Designing a minibinder against a nucleoside triphosphate pyrophosphatase

The target was a nucleoside triphosphate pyrophosphatase from Campylobacterota.

Target sequence: MLLLCSGSKTRAHLLKKYGINFIQKSCDFDEESVKTNDPYEFVTLVSLGKFKKCLECFKNYDIVAADTVVSDGKHILRKAKNKEEAREILLKQSGKEIKIITSMWVLYKEKVYGRVDETIYEFRKFDNNDLEEYLDSDEWQGKAGACMVEGFCKKYIEKVKGYESTAMGLCIEELLKIIGEENVN

Starting binder sequence: MSKKVTAEIRVYDEDGDPVAELALIRLVESKEELDRLKEHIAKRFRALEEVAELVSEERKEELEREFGR

Predicted complex (target, then binder):
Amino acid sequence: MLLLCSGSKTRAHLLKKYGINFIQKSCDFDEESVKTNDPYEFVTLVSLGKFKKCLECFKNYDIVAADTVVSDGKHILRKAKNKEEAREILLKQSGKEIKIITSMWVLYKEKVYGRVDETIYEFRKFDNNDLEEYLDSDEWQGKAGACMVEGFCKKYIEKVKGYESTAMGLCIEELLKIIGEENVN
Amino acid sequence: MSKKVTAEIRVYDEDGDPVAELALIRLVESKEELDRLKEHIAKRFRALEEVAELVSEERKEELEREFGR
């Protein structure tokens, strides 16, 4: 039985969409204990910390744990604290290439698998009026990089390289290689 | 012209059995991206110490189950 060790509704939806049988539980990991600002190192260490914590909390499961960051390739684009910060973060993405980087750790049949993959979005330059209307809304709040690819940013996507599943929080294509078709409904 | 590159690290126990498999998957379109991948492979080695420790703990627990009966 595969345990999704995450409170994420999006990750649970992904497993359901691909017909993977699972149960969902979570066990808190202090992400603030990870001090690096490098997006690849951060996502690797946070996902590993979640994975190790989950192994402590839940015995006798195959386990999937993950973490996802939005990045410009050098910096992590975090959630904005206010409108001015949201504008700044969004302008860093306007007309630029943005990476969504997911690190996934899996315990399957007593073997450990780690996967780090990314999906790259190339955005057109944001229209200034559209941006200001968005900033006047509440929709940027609580979102890494101040927008989601299914929301405001969607209409500005010029090119996508990589898997949508990776961008949504799990390396599903890699997970399917690990667990095989016998675990797919 | 982009290439999807996978760097893999495989870990074996003392009996030669594979116990862990790590992969970094990256789209590489330039020398700068290749240089970043090299850097991230090196940083992933810091995670290897934690993986080795985890695998060693599982191996120790396995042995305790075998002899603890």

All structures and effects on binding described here were computed, not measured.

The first candidate combined Glu21→Leu and Glu29→Ser in the binder. Glu21, on the binder's second strand, paired its backbone with the target's Val112 and Gly114 and formed a salt bridge with Arg115. Glu29, in a loop, bridged to the target's Lys161. The pair was predicted to be harmful. No reliable bound arrangement emerged, and although the lost charges may have mattered, neither substitution could be blamed alone.

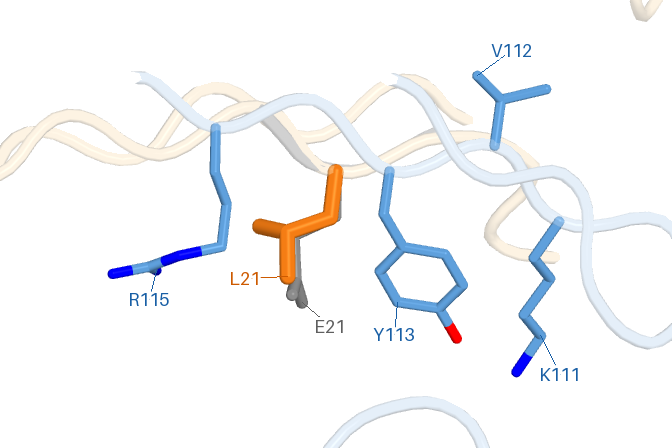
Glu21→Leu near the target's Val112, Tyr113 and Arg115, with the old side chain gray, the new one orange and target residues blue. Only one of the repeated predictions is pictured each time, with dashes for its possible hydrogen bonds; the text goes by what most predictions agree on, which may be fewer bonds.

Next came Leu24→Met and Ile25→Phe, on the same strand. Leu24 only grazed the target's Val116, while Ile25 made backbone hydrogen bonding contact with that valine and rested against the target's Asp117 and Glu174. This candidate came out ahead in the prediction and became the running best. Met24 now packed against the valine, and Phe25 kept its predecessor's partners. Fuller packing was a plausible reason, though the credit belonged to the pair.

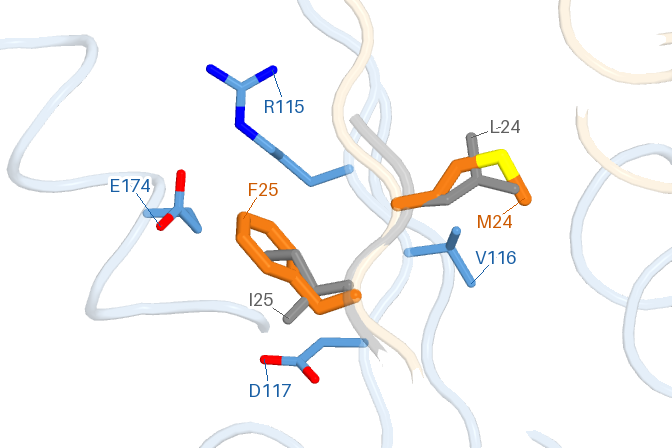
Leu24→Met and Ile25→Phe beside the target's Val116, Asp117 and Glu174.

Val55→Phe enlarged a residue of the binder's helix that sat against the target's Leu107 and Val112. The calculation disfavored it. The ring kept only Val112, and the binder's Met24 lost its packing, suggesting that the extra bulk shifted the fit.

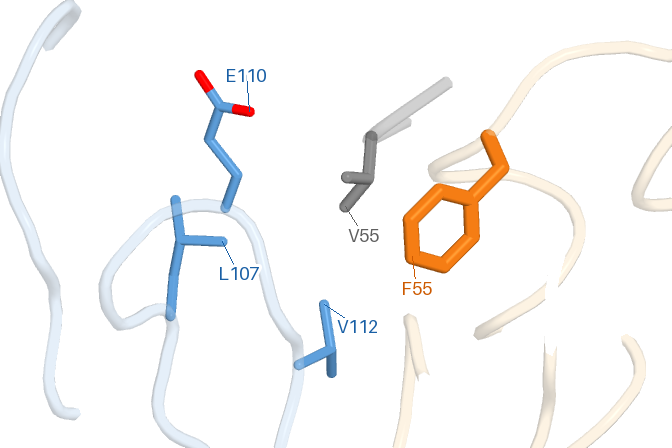
Val55→Phe with the target's Leu107, Glu110 and Val112.

On the same helix, Glu50→Trp replaced a residue that formed a salt bridge with the target's Lys52. It was expected to reduce affinity. Tryptophan lay against the target's Leu48 and Lys52, but this packing apparently did not repay the lost charge pair.

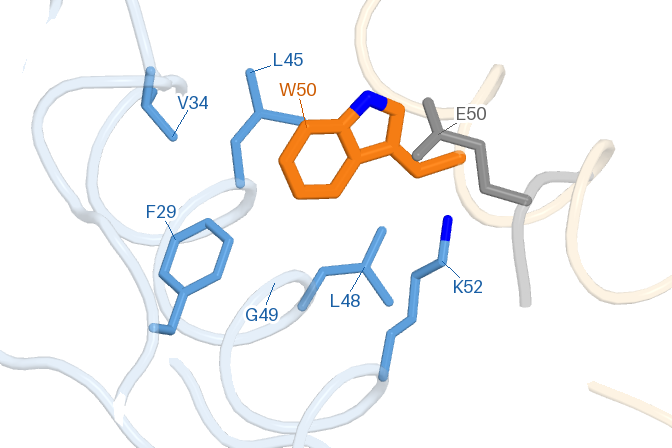
Glu50→Trp near the target's Leu45, Leu48 and Lys52.

Back on the strand, Arg26→Lys altered a side chain resting on the target's Tyr40. It was predicted to be deleterious. Lysine hydrogen-bonded to the tyrosine but put its charge near the target's Lys99. Arginine's flat, delocalized group probably suited the aromatic neighbor better.

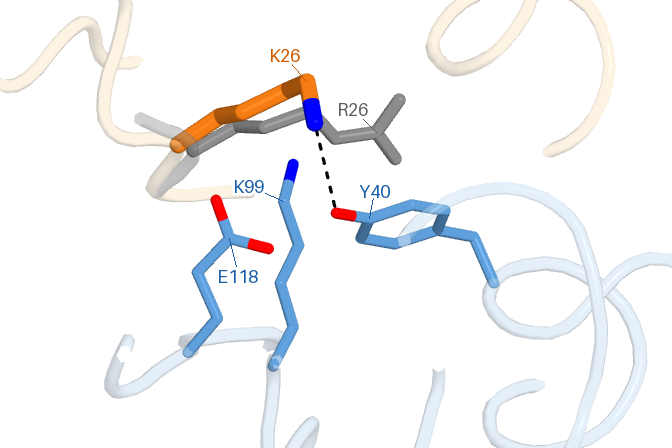
Arg26→Lys among the target's Tyr40, Lys99 and Glu118.

Glu29→Val removed the loop carboxylate that paired with the target's Lys161 while lying near its similarly charged Glu97. The candidate came out behind in the prediction. Valine found no lasting partner, so a greasy side chain may simply have been left exposed in a polar spot.

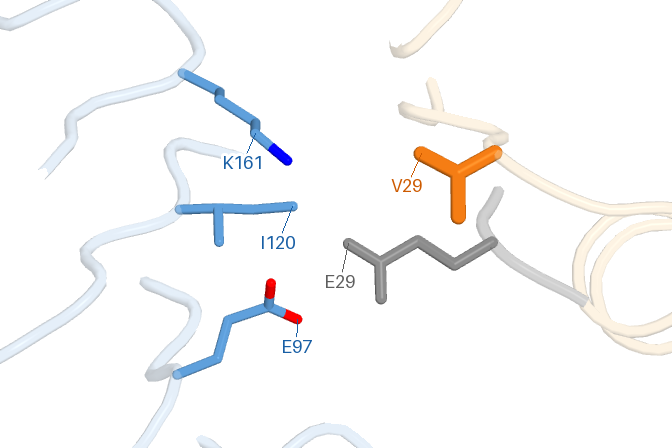
Glu29→Val with the target's Glu97, Ile120 and Lys161.

Glu21→Lys reversed the charge of the strand residue that lay against the target's Tyr113 and bridged to Arg115. It was predicted to be strongly harmful. The binder could no longer be placed with confidence, plausibly because attraction to that arginine had turned into repulsion.

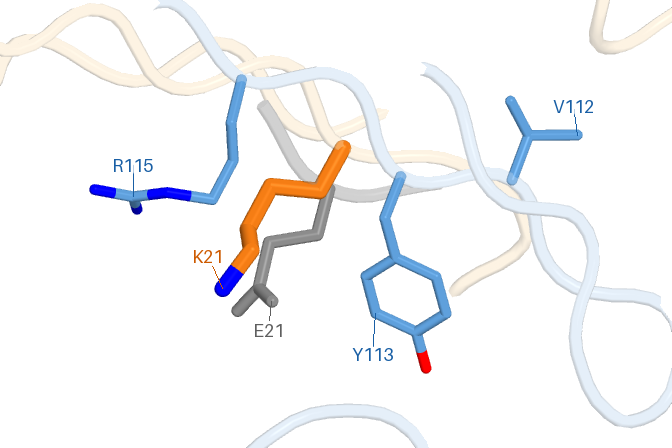
Glu21→Lys beside the target's Val112, Tyr113 and Arg115.

Leu27→Tyr changed a strand residue that touched the target's Ile120 and Lys161 and hydrogen-bonded through its backbone to Glu118. The calculation favored it, and it joined the running best. Tyrosine kept those contacts, packed against Glu118 as well, and hydrogen-bonded to the backbone of the target's Gly162. A ring with a polar tip seemed well matched to this partly greasy, partly polar patch.

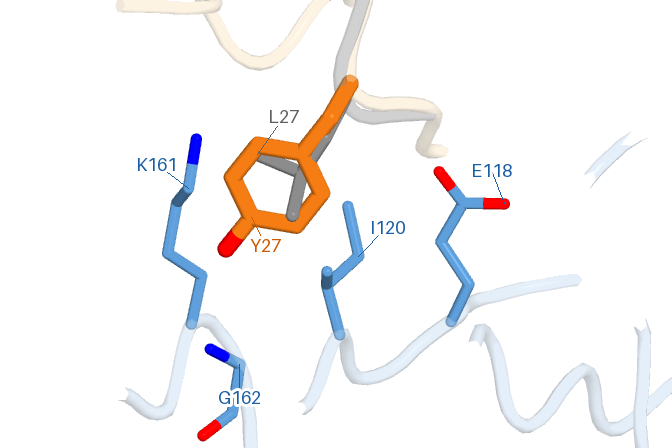
Leu27→Tyr among the target's Glu118, Ile120, Lys161 and Gly162.

Another candidate combined Phe25→Lys, Arg26→Thr, Tyr27→Met and Arg36→His. On the target, the phenylalanine had covered Asp117 and Glu174, the first arginine had touched Tyr40, the tyrosine had reached Gly162, and the second arginine, from the helix, had bridged to Asp38. Together they were expected to reduce affinity greatly. Lys25 paired with the target's Glu174 but approached its Lys177, and Met27 lost the target's Lys161 and Gly162. Thr26 and His36 made hydrogen bonds, but the Asp38 salt bridge was gone. Any of these changes could have contributed.

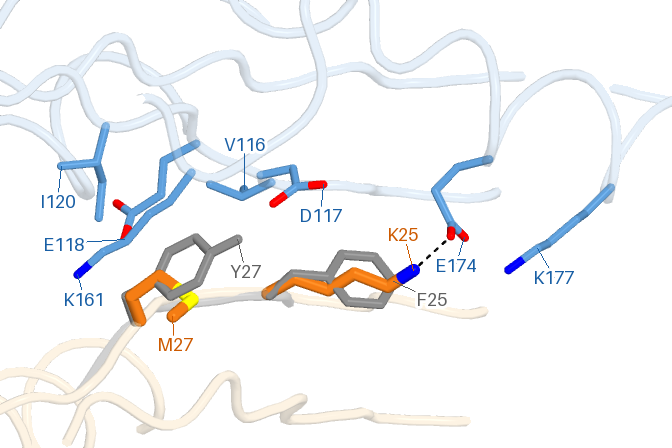
Phe25→Lys and Tyr27→Met with the target's Asp117, Ile120, Lys161, Glu174 and Lys177.

Ala20→Gln lengthened a small strand residue tucked against the target's Val112. It came out behind in the prediction. Glutamine hardly met the valine, suggesting that a long polar side chain fitted this nonpolar contact poorly.

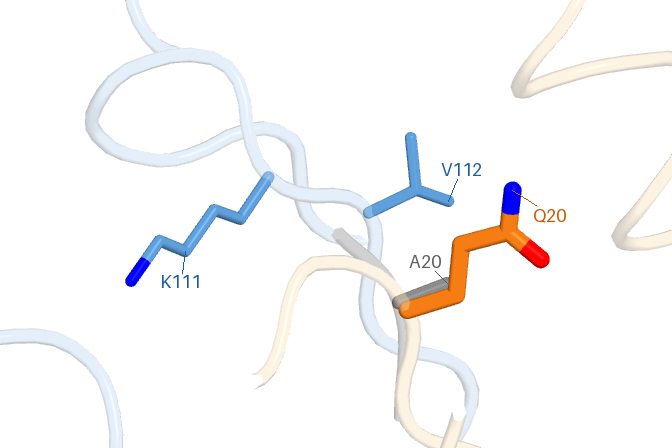
Ala20→Gln near the target's Lys111 and Val112.

Ala23→Val came at mid-strand, where alanine paired its backbone with the target's Gly114 and Val116 and touched Arg115. It was predicted to be beneficial and was carried forward. Valine kept the same partners, while contacts shifted around the binder's Tyr27, His40 and Arg44. The local contacts did not explain the gain, though valine's preference for strands may have steadied the pairing.

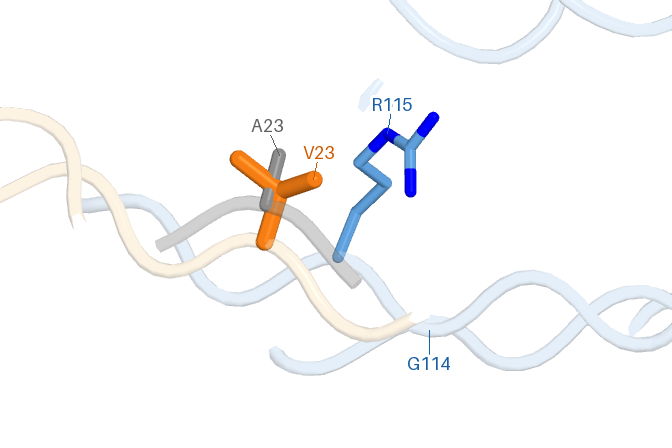
Ala23→Val beside the target's Gly114 and Arg115.

Arg44→Leu took the charge off a helix residue lying against the target's Thr44 and Leu45. This was disfavored by the calculation. Leucine touched the same residues, leaving the cause unclear, although elsewhere the binder's Glu62 came near the like charge of the target's Glu110.

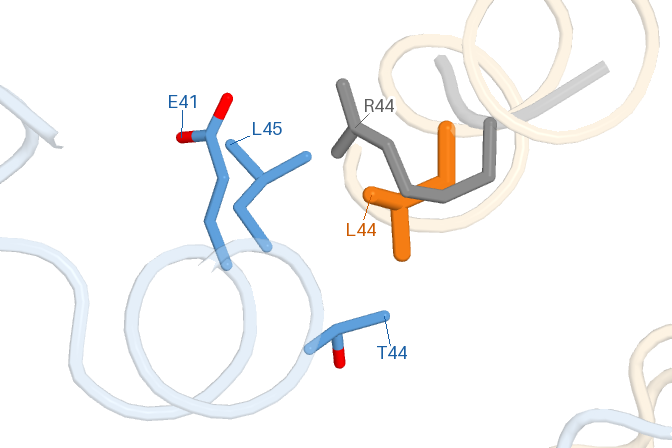
Arg44→Leu with the target's Glu41, Thr44 and Leu45.

Pro18→Glu changed a loop residue just before the pairing strand, where proline only brushed the target's Lys111. It was predicted to be harmful. Glutamate packed against the lysine without forming a salt bridge, and several helix contacts rearranged. Losing proline's rigidity might have mattered, but the contacts gave no clear answer.

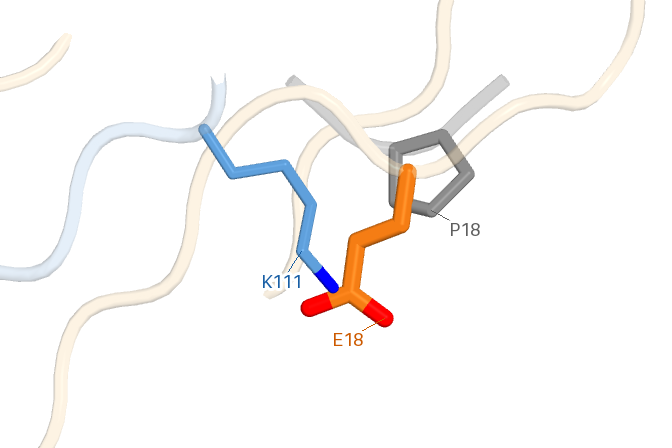
Pro18→Glu next to the target's Lys111.

On the binder's first strand, Lys4→Arg exchanged a residue that formed a salt bridge with the target's Asp117. It was predicted to be neutral, and the running best kept lysine. Arginine made the same bridge, so either positive group seemed to serve. The binder's Glu29 lost its own bridge at no evident cost.

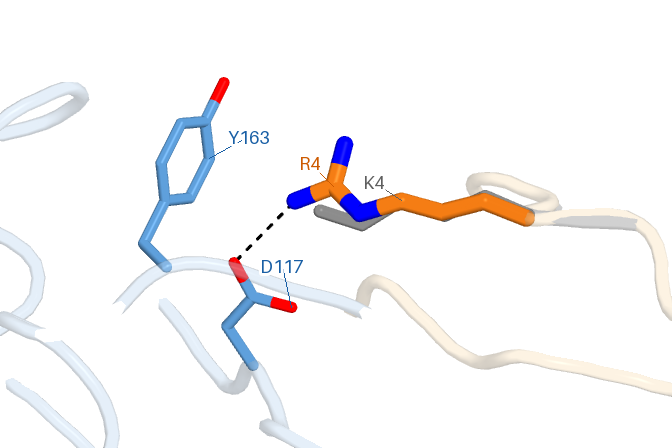
Lys4→Arg near the target's Asp117 and Tyr163.

Met24→Ala was then combined with Val55→Phe. The methionine had rested on the target's Val116, and the valine on its Leu107, Glu110 and Val112. The candidate was expected to reduce affinity. Ala24 scarcely reached its neighbor, while Phe55 met the target's Leu55, Leu107 and Val112. Since phenylalanine had already been disfavored alone, the cost of shortening the methionine remained uncertain.

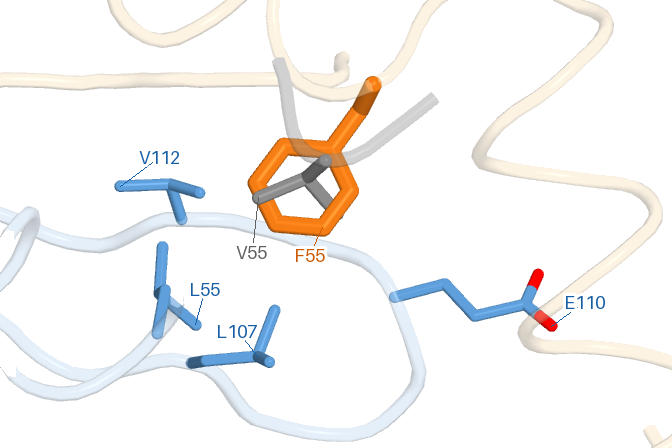
Val55→Phe among the target's Leu55, Leu107, Glu110 and Val112.

Thr6→Ser, Pro18→Val, Val19→Ala and Glu58→Met came together. Thr6 had no stable target contact, Pro18 skimmed the target's Lys111, Val19 paired backbones with its Val112, and Glu58 bridged from the helix to its Lys59. The set was expected to enhance affinity and was kept. Met58 now lay against the target's Leu55, the other three behaved as before, and the binder's Ala20 regained its packing. The new hydrophobic contact was a possible reason, but no substitution was tested alone.

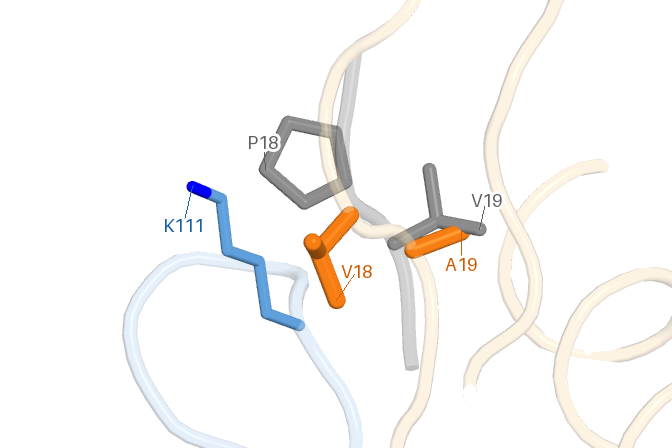
Pro18→Val and Val19→Ala near the target's Lys111.

That candidate was the overall best, far ahead of the start in the prediction. It carried Thr6→Ser, Pro18→Val, Val19→Ala, Ala23→Val, Leu24→Met, Ile25→Phe, Leu27→Tyr and Glu58→Met.

Final binder sequence: MSKKVSAEIRVYDEDGDVAAELVMFRYVESKEELDRLKEHIAKRFRALEEVAELVSEMRKEELEREFGR

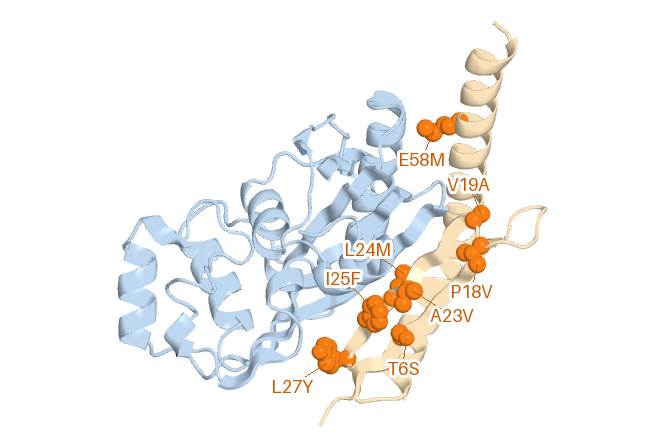
The whole final complex, with the target pale blue, the binder pale orange and side chains that differ from the start as orange spheres.

What the predictions favored against this target was a binder strand, from residue 19 to 27, laid along the target's Val112 to Glu118. On that strand they preferred glutamate at 21 facing the target's Arg115, a small residue at 20, valine at 23, arginine at 26 against the target's Tyr40, and tyrosine at 27 reaching its Gly162. Methionine at 24 and phenylalanine at 25 were favored as a pair.

On the binder's helix, they favored arginine at 44, glutamate at 50 and a compact valine at 55, with methionine at 58 supported only as part of a group. Either lysine or arginine served at 4. The changes to avoid, by these calculations, were a positive charge at 21, wholesale replacement of residues 25 to 27 together with 36, large aromatics at 50 or 55, valine at 29 and glutamate at 18.